# A minibinder for a Lactococcus N-acetyltransferase

The target is an N-acetyltransferase from Lactococcus: MMQLKLITEHKQDFLPLLALADSPEFIKNYLERGELYVFEDKAVALLTKEEDGSYEIQNFAIAVPFQGRGFGKNFMTELCRKYSGQTLLVRTDEYTAKFYEKCGFTAFKRVKNYFPEKYGERVFDKGRELIDNIYLKVELT

The starting binder: SEEEAARRLLRAAREFIRRILSAEDEEEYARAFARFFDEVSSISDEYTDPVRRLAQRLWRVIREVIRAVLERLARRRRRRRR

Backbone model:
């Protein structure tokens, strides 16, 4: 069983993993106030409690050697157990949205052309063009 | 100034890339990243829109370098164990 650890001190030790999913400028905005969960040195997630009582997944990353091996779904399953009774929210690109759907999240809002309009140019990640922003949620029991 | 913030950002990015390209293990990489994060954070209050756009463009390039470096370090770790 994957055992997630809540990190309450030395959160900066996990910046290299967090940086796989977001820029330092944005990580700075949520690192200290967020709840940071890790699995060893292999995976991280950071969630913030929002004004409506839901939790938003601000960052989720798998260390490069472990990507594509099912670690992501296992991590998300265990993370959801930590948030029993809560609503989790995530905003992401069209490709990553498919991963969250496999984890039980349901898409509920799409912002068309979000990435090129926000950045003023075409945006690519891992060789894939990012276009729409997808909002997904799961209500946990 | 706007130009000074941009020069500091480019310098920080260049030094970070240099350090991680020469890193021999994940600990060296992590120290380089912490230093870079502190430098970027100290600049962030001076960001105008052009500087912010530059930072985002640089970060997209840097993230690909990070992925490559971490993959190399992971292969090195496996080889040393075998």

All structures and binding changes here are computed predictions, and none has been checked by experiment.

## Binder helices 2 and 3

What does R57L/A74G do in binder helix 3, when the starting design has no reliable placement on the target? Predicted binding is reduced, and the start remains the working design. The variant cannot be placed either, so contacts offer no explanation, though glycine may loosen the helix.

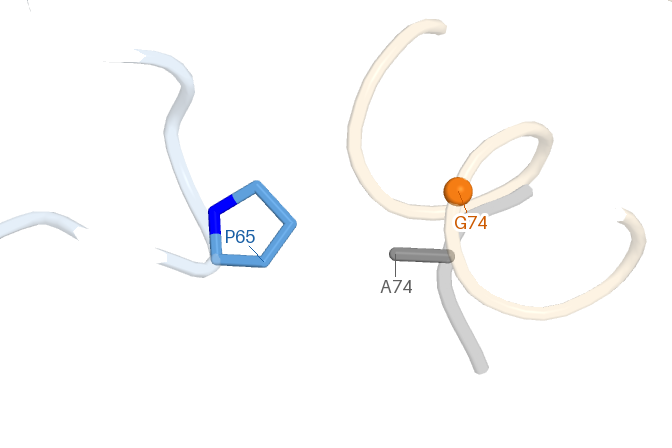
A74G near target P65, with the old side chain gray, the new one orange and target residues blue. Here and below, any dashes link polar atoms that lie close in one sampled model; the discussion ignores those that don't recur across predictions.

What about S41V/R67E, in helices 2 and 3, neither with known contacts? This step is predicted to strengthen binding and becomes the working design. The binder now settles on the target, with V41 against target K28 and E67 against target V64. Added nonpolar contact or the charge reversal could be responsible.

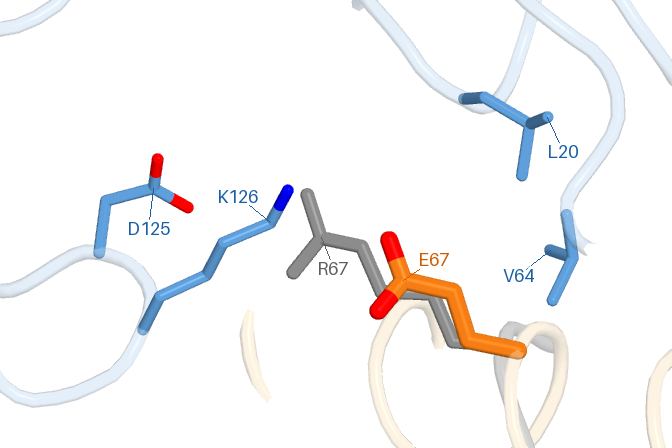
R67E with target L20, V64, D125 and K126.

## The target surface from L15 to E25

How does R52P/W59F fare in helix 3? R52 forms a salt bridge with target E25, while W59 lies on target A19, D22, S23 and P24 and hydrogen-bonds to the D22 backbone. Predicted binding is sharply reduced, and the pair is dropped. The binder's placement becomes uncertain. Proline probably disrupts the helix, and phenylalanine cannot donate the hydrogen bond.

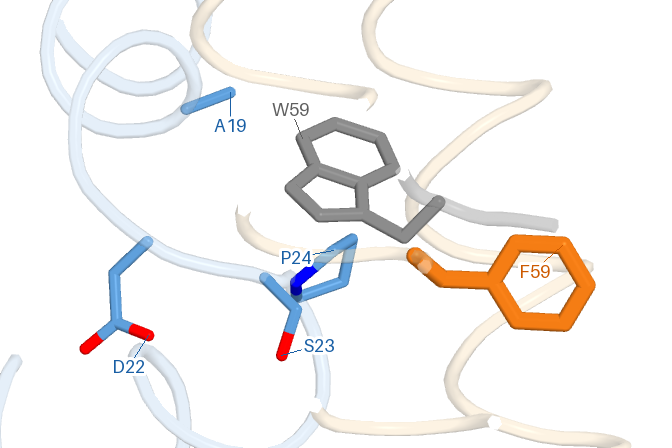
W59F overlaid on the earlier pose, with target A19, D22, S23 and P24.

And W59Y alone, changing that same tryptophan on target A19 and D22 to P24? Predicted binding is improved, and the mutation is kept. Y59 covers the same four residues and hydrogen-bonds to the target A19 backbone. Although binder R52 and Q56 lose their bonds to target E25 and S23, a smaller ring with a hydroxyl seems to suit this spot.

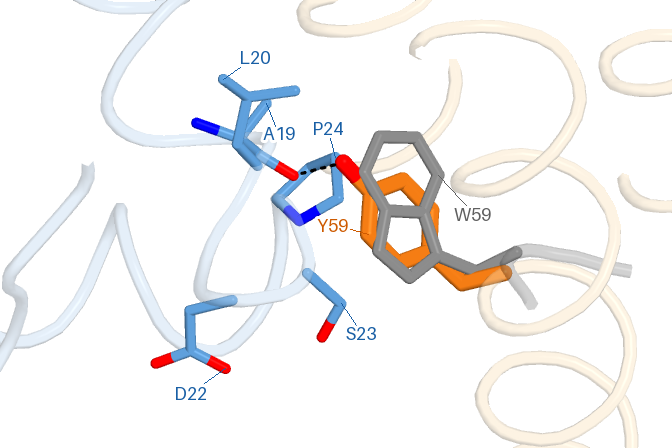
W59Y with target A19, L20, D22, S23 and P24.

What follows from F33M/R52F/L70M? F33 in helix 2 rests on target L15, P16 and A19. In helix 3, L70 touches target V64 and R52 now has no lasting partner. The step is predicted to weaken binding greatly and is discarded. No dependable pose remains. Two flexible methionines may fit the nonpolar surface poorly, but no mutation can be singled out.

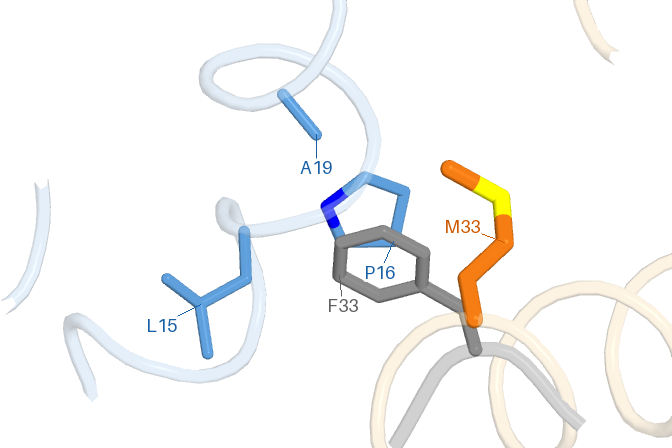
F33M overlaid on the earlier pose, with target L15, P16 and A19.

Where does Y29A/F36Y/D49E lead? In helix 2, Y29 lies against target P16 and F36 grazes target P24, while D49 in helix 3 has no regular contact. Predicted binding is improved, and all three carry forward. A29 only brushes P16, and the other two change little. Binder A30 now meets target D13 and P16, perhaps because removing the neighboring ring lets helix 2 approach. The gain comes despite binder E26 nearing the like-charged target D41, and binder R57 and R60 losing contacts around target Y119 to V123.

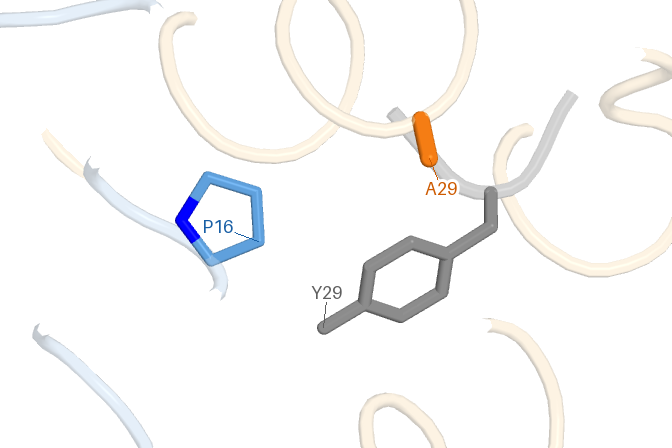
Y29A with target P16.

## The margins and helix 2's contact face

Does L21R/E27K/R75E matter, with one mutation in each helix and none of the old residues steadily touching the target? It is predicted to strengthen binding and joins the working design. The new residues make no steady contacts at this step either, so the cause is unclear. Longer-range charge effects are one possibility.

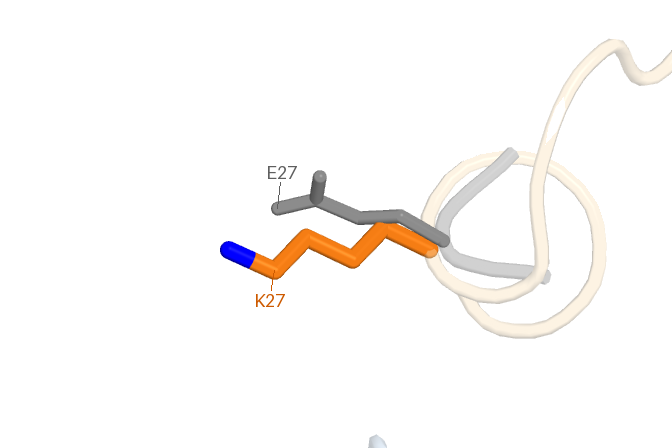
E27K, with no target residue close enough to draw.

What happens with A30N/R53N/I66V? A30 in helix 2 sits on target D13 and P16. In helix 3, I66 also touches P16, and R53 skims target Y119 to E121. Predicted binding is much reduced, so the step is set aside. N30 and V66 keep P16, but N30 loses D13, N53 no longer reaches E121, and binder D45 loses a salt bridge to target K28. Asparagine's weak helix preference may contribute.

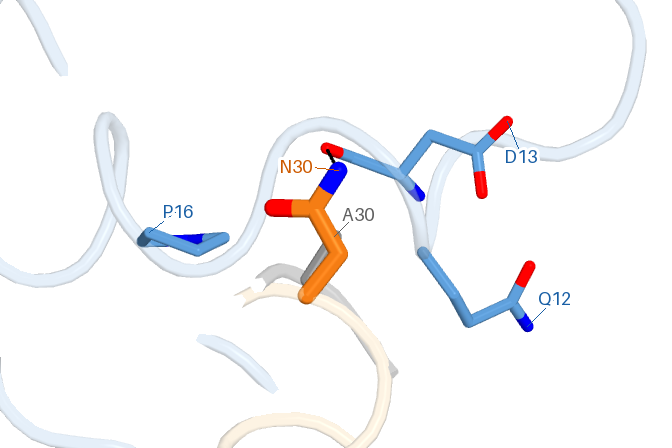
A30N with target Q12, D13 and P16.

How about V41W/S44Y/R52N? In helix 2, V41 presses on target K28 and S44 hydrogen-bonds to it, while R52 again pairs with target E25. The three together are predicted to weaken binding severely and are not kept. The binder has no trustworthy pose. Two large rings may crowd K28, and asparagine cannot form the salt bridge.

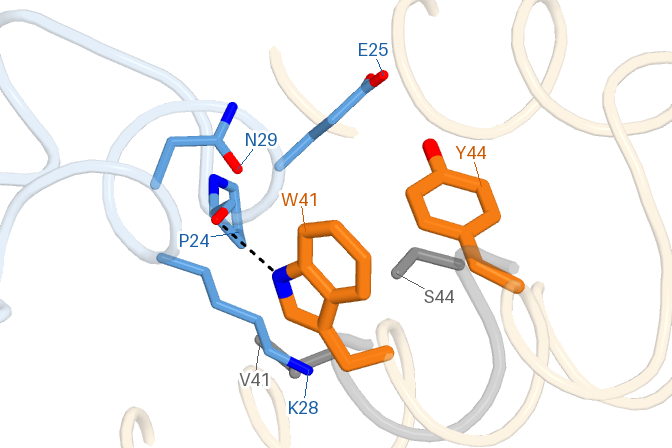
V41W/S44Y with target P24, E25, K28 and N29.

What does F33V/F37M bring to helix 2? F33 contacts target L15 and A19, and F37 contacts target L15, P24, I27 and K28. Predicted binding is improved, making this the working design. V33 lies on L15 and P16, and M37 keeps all its predecessor's partners except I27. Binder Y36 now rests on target P24, V40 shifts from P24 to E25, and L70 gains target L17, though binder S44 and D45 release K28. Slimmer side chains may let the helices seat better. Since methionine at 33 belonged to a losing set, shrinking that residue is no guarantee.

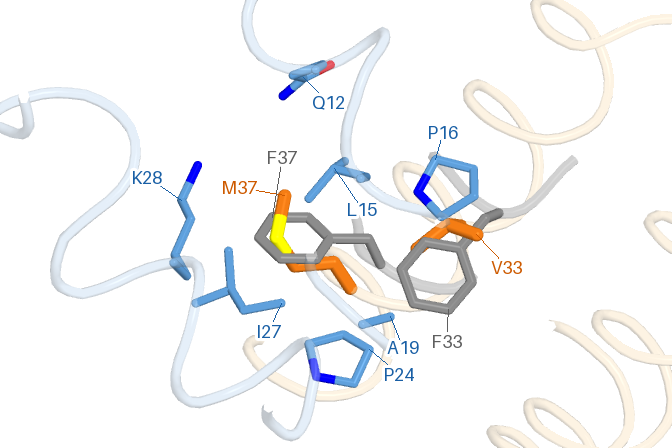
F33V/F37M with target Q12, L15, P16, A19, P24, I27 and K28.

What is the effect of A34L, at a helix 2 alanine that just brushes target Q12 and L15? Predicted binding is greatly reduced, and alanine stays. The model can no longer place the binder with confidence, suggesting that the gap is too narrow for leucine.

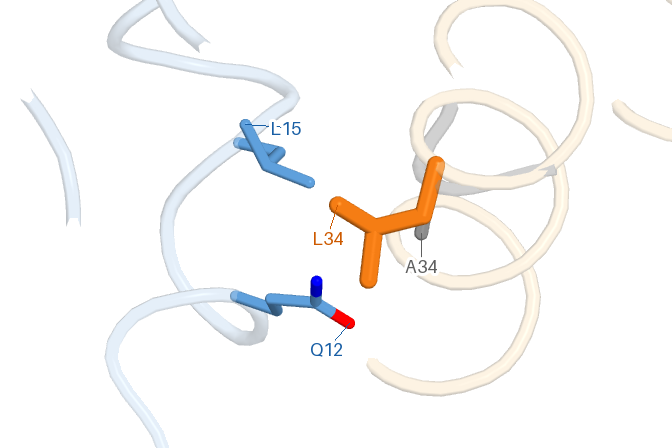
A34L overlaid on the earlier pose, with target Q12 and L15.

And S44I, further along helix 2, where serine now has no persistent target contact? This mutation is predicted to weaken binding markedly and is rejected. The pose becomes unreliable, which the serine's contacts do not explain. Together with the earlier step containing S44Y, it hints that bulk is unwelcome here.

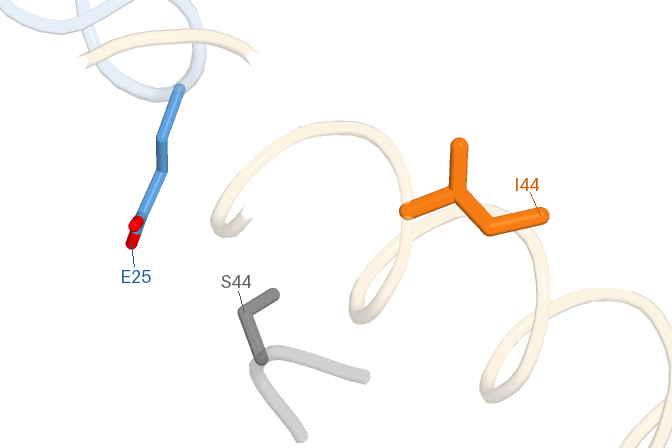
S44I overlaid on the earlier pose, with target E25.

## Around target P16 and the D22 loop

What comes of R53M/Y59T in helix 3? R53 touches target E121. Y59 covers target A19, D22, S23 and P24, now hydrogen-bonding to the backbones of both A19 and D22. Predicted binding is strongly reduced, and the working design stands. T59 reaches only S23, and M53 merely skims Y119 to E121. Binder R63 trades its salt bridge with target D125 for a hydrogen bond to the A19 backbone. Threonine has a hydroxyl but is probably too short to stand in for tyrosine.

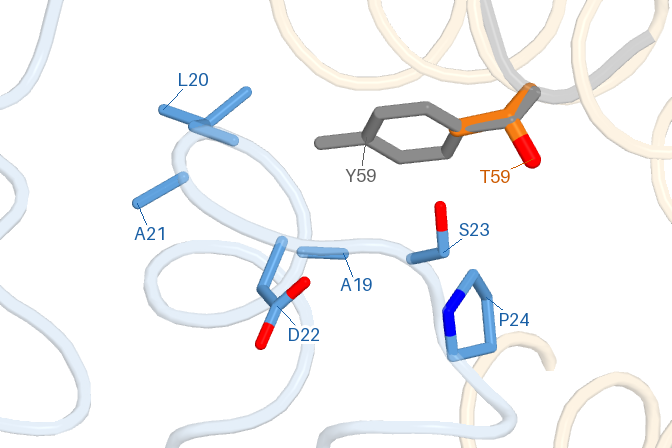
Y59T with target A19 to P24.

How does R53M/Y59I compare, replacing the same arginine at target E121 and the same doubly hydrogen-bonded tyrosine? It too is predicted to weaken binding greatly and is dropped. This time no clear pose emerges. Isoleucine offers neither ring nor hydroxyl, but both steps include R53M, so position 59 cannot take all the blame.

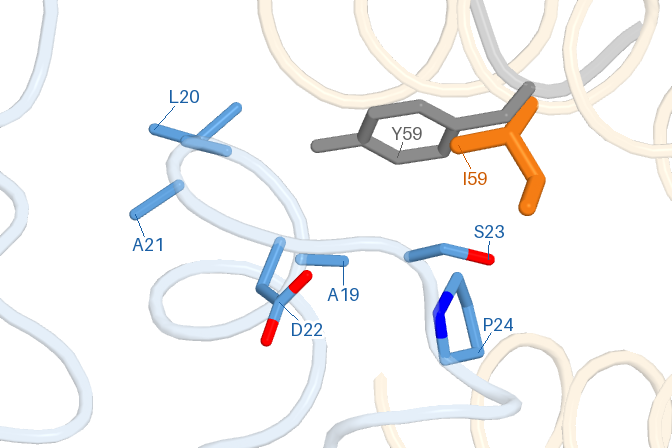
Y59I overlaid on the earlier pose, with target A19 to P24.

What does A34Y/I66W do? A34 in helix 2 lightly touches target Q12 and L15, and I66 in helix 3 sits on target P16 and L20. Predicted binding is reduced by a wide margin, and neither is retained. Yet Y34 spreads over Q12, D13, L15 and P16, W66 keeps both partners, and they hydrogen-bond to the Q12 and P16 backbones respectively. Other contacts rearrange, with binder A30, M37 and L70 losing target D13, K28 and P16 in turn. As with A34L, extra bulk may displace the helices, so new contacts need not mean a better fit.

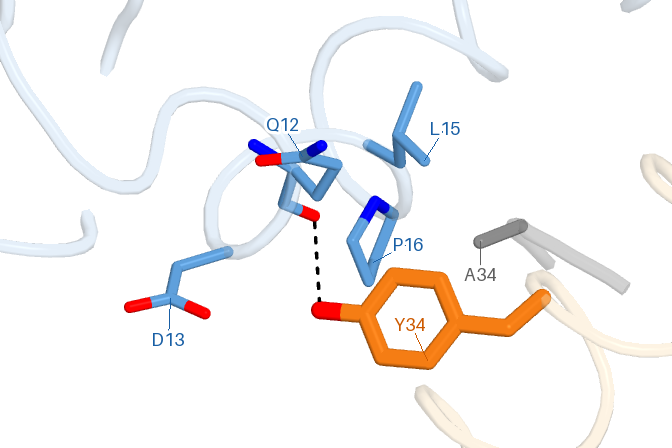
A34Y with target Q12, D13, L15 and P16.

What about Y59F, which removes only the hydroxyl that bonds to the target A19 and D22 backbones? Predicted binding is reduced, and tyrosine is retained. F59 covers the same four residues but makes neither hydrogen bond, and binder L70 loses target L17. The hydroxyl therefore appears to add something beyond the ring's packing.

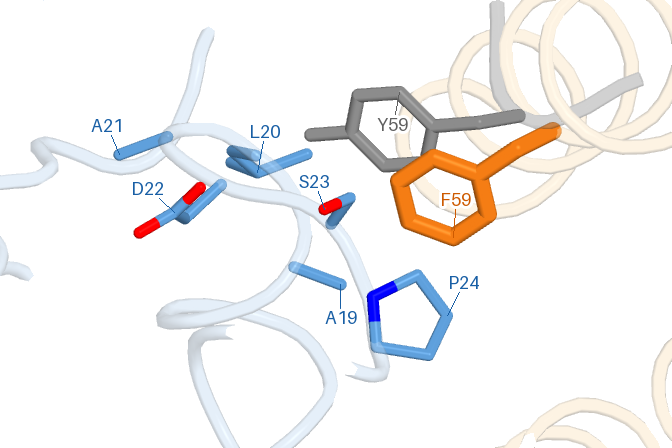
Y59F with target A19 to P24.

## The whole interface

The best design is the one reached with F33V/F37M, and it also carries L21R/E27K/Y29A/F36Y/S41V/D49E/W59Y/R67E/R75E. Its predicted binding is greatly improved over the start, and its interface is modelled with confidence.

Its sequence: SEEEAARRLLRAAREFIRRIRSAEDEKEAARAVARYMDEVVSISDEYTEPVRRLAQRLYRVIREVIEAVLERLAERRRRRRR

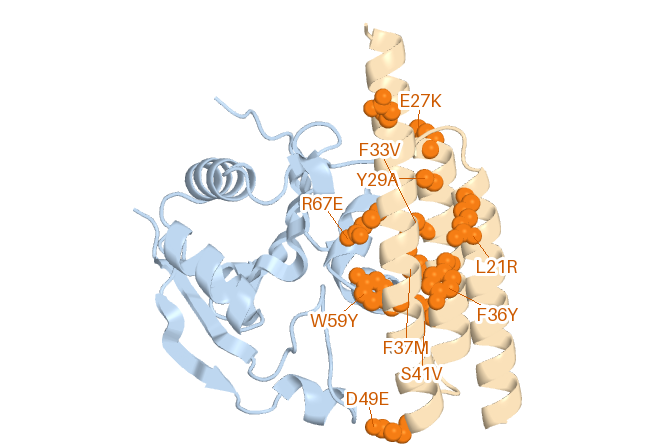
The final complex, with the target pale blue, the binder pale orange and side chains that differ from the start as orange spheres.

So what does this target want? The predictions favor tyrosine at binder position 59, its ring over target A19 and D22 to P24 and its hydroxyl bonded to the backbone. They favor modest nonpolar side chains along helix 2: A30 and V33 at target P16, M37 across L15, P24 and K28, and V40 and V41 at E25, with the larger Y36 on P24. From helix 3, I66 and L70 cover target P16 and L20, and E67 meets L20 and V64.

Around this core, binder K27, R57, R63 and R77 form modelled salt bridges with target D13, E121, D125 and D41 respectively, suggesting that positive charge suits the rim, though none is tested alone.

The clearest things to avoid, by these predictions, are added bulk at binder positions 34 and 44 and loss of the hydroxyl at 59. Proline within helix 3, large rings at 41 or 66, and replacement of R53 also look unfavorable, but appear only alongside other mutations.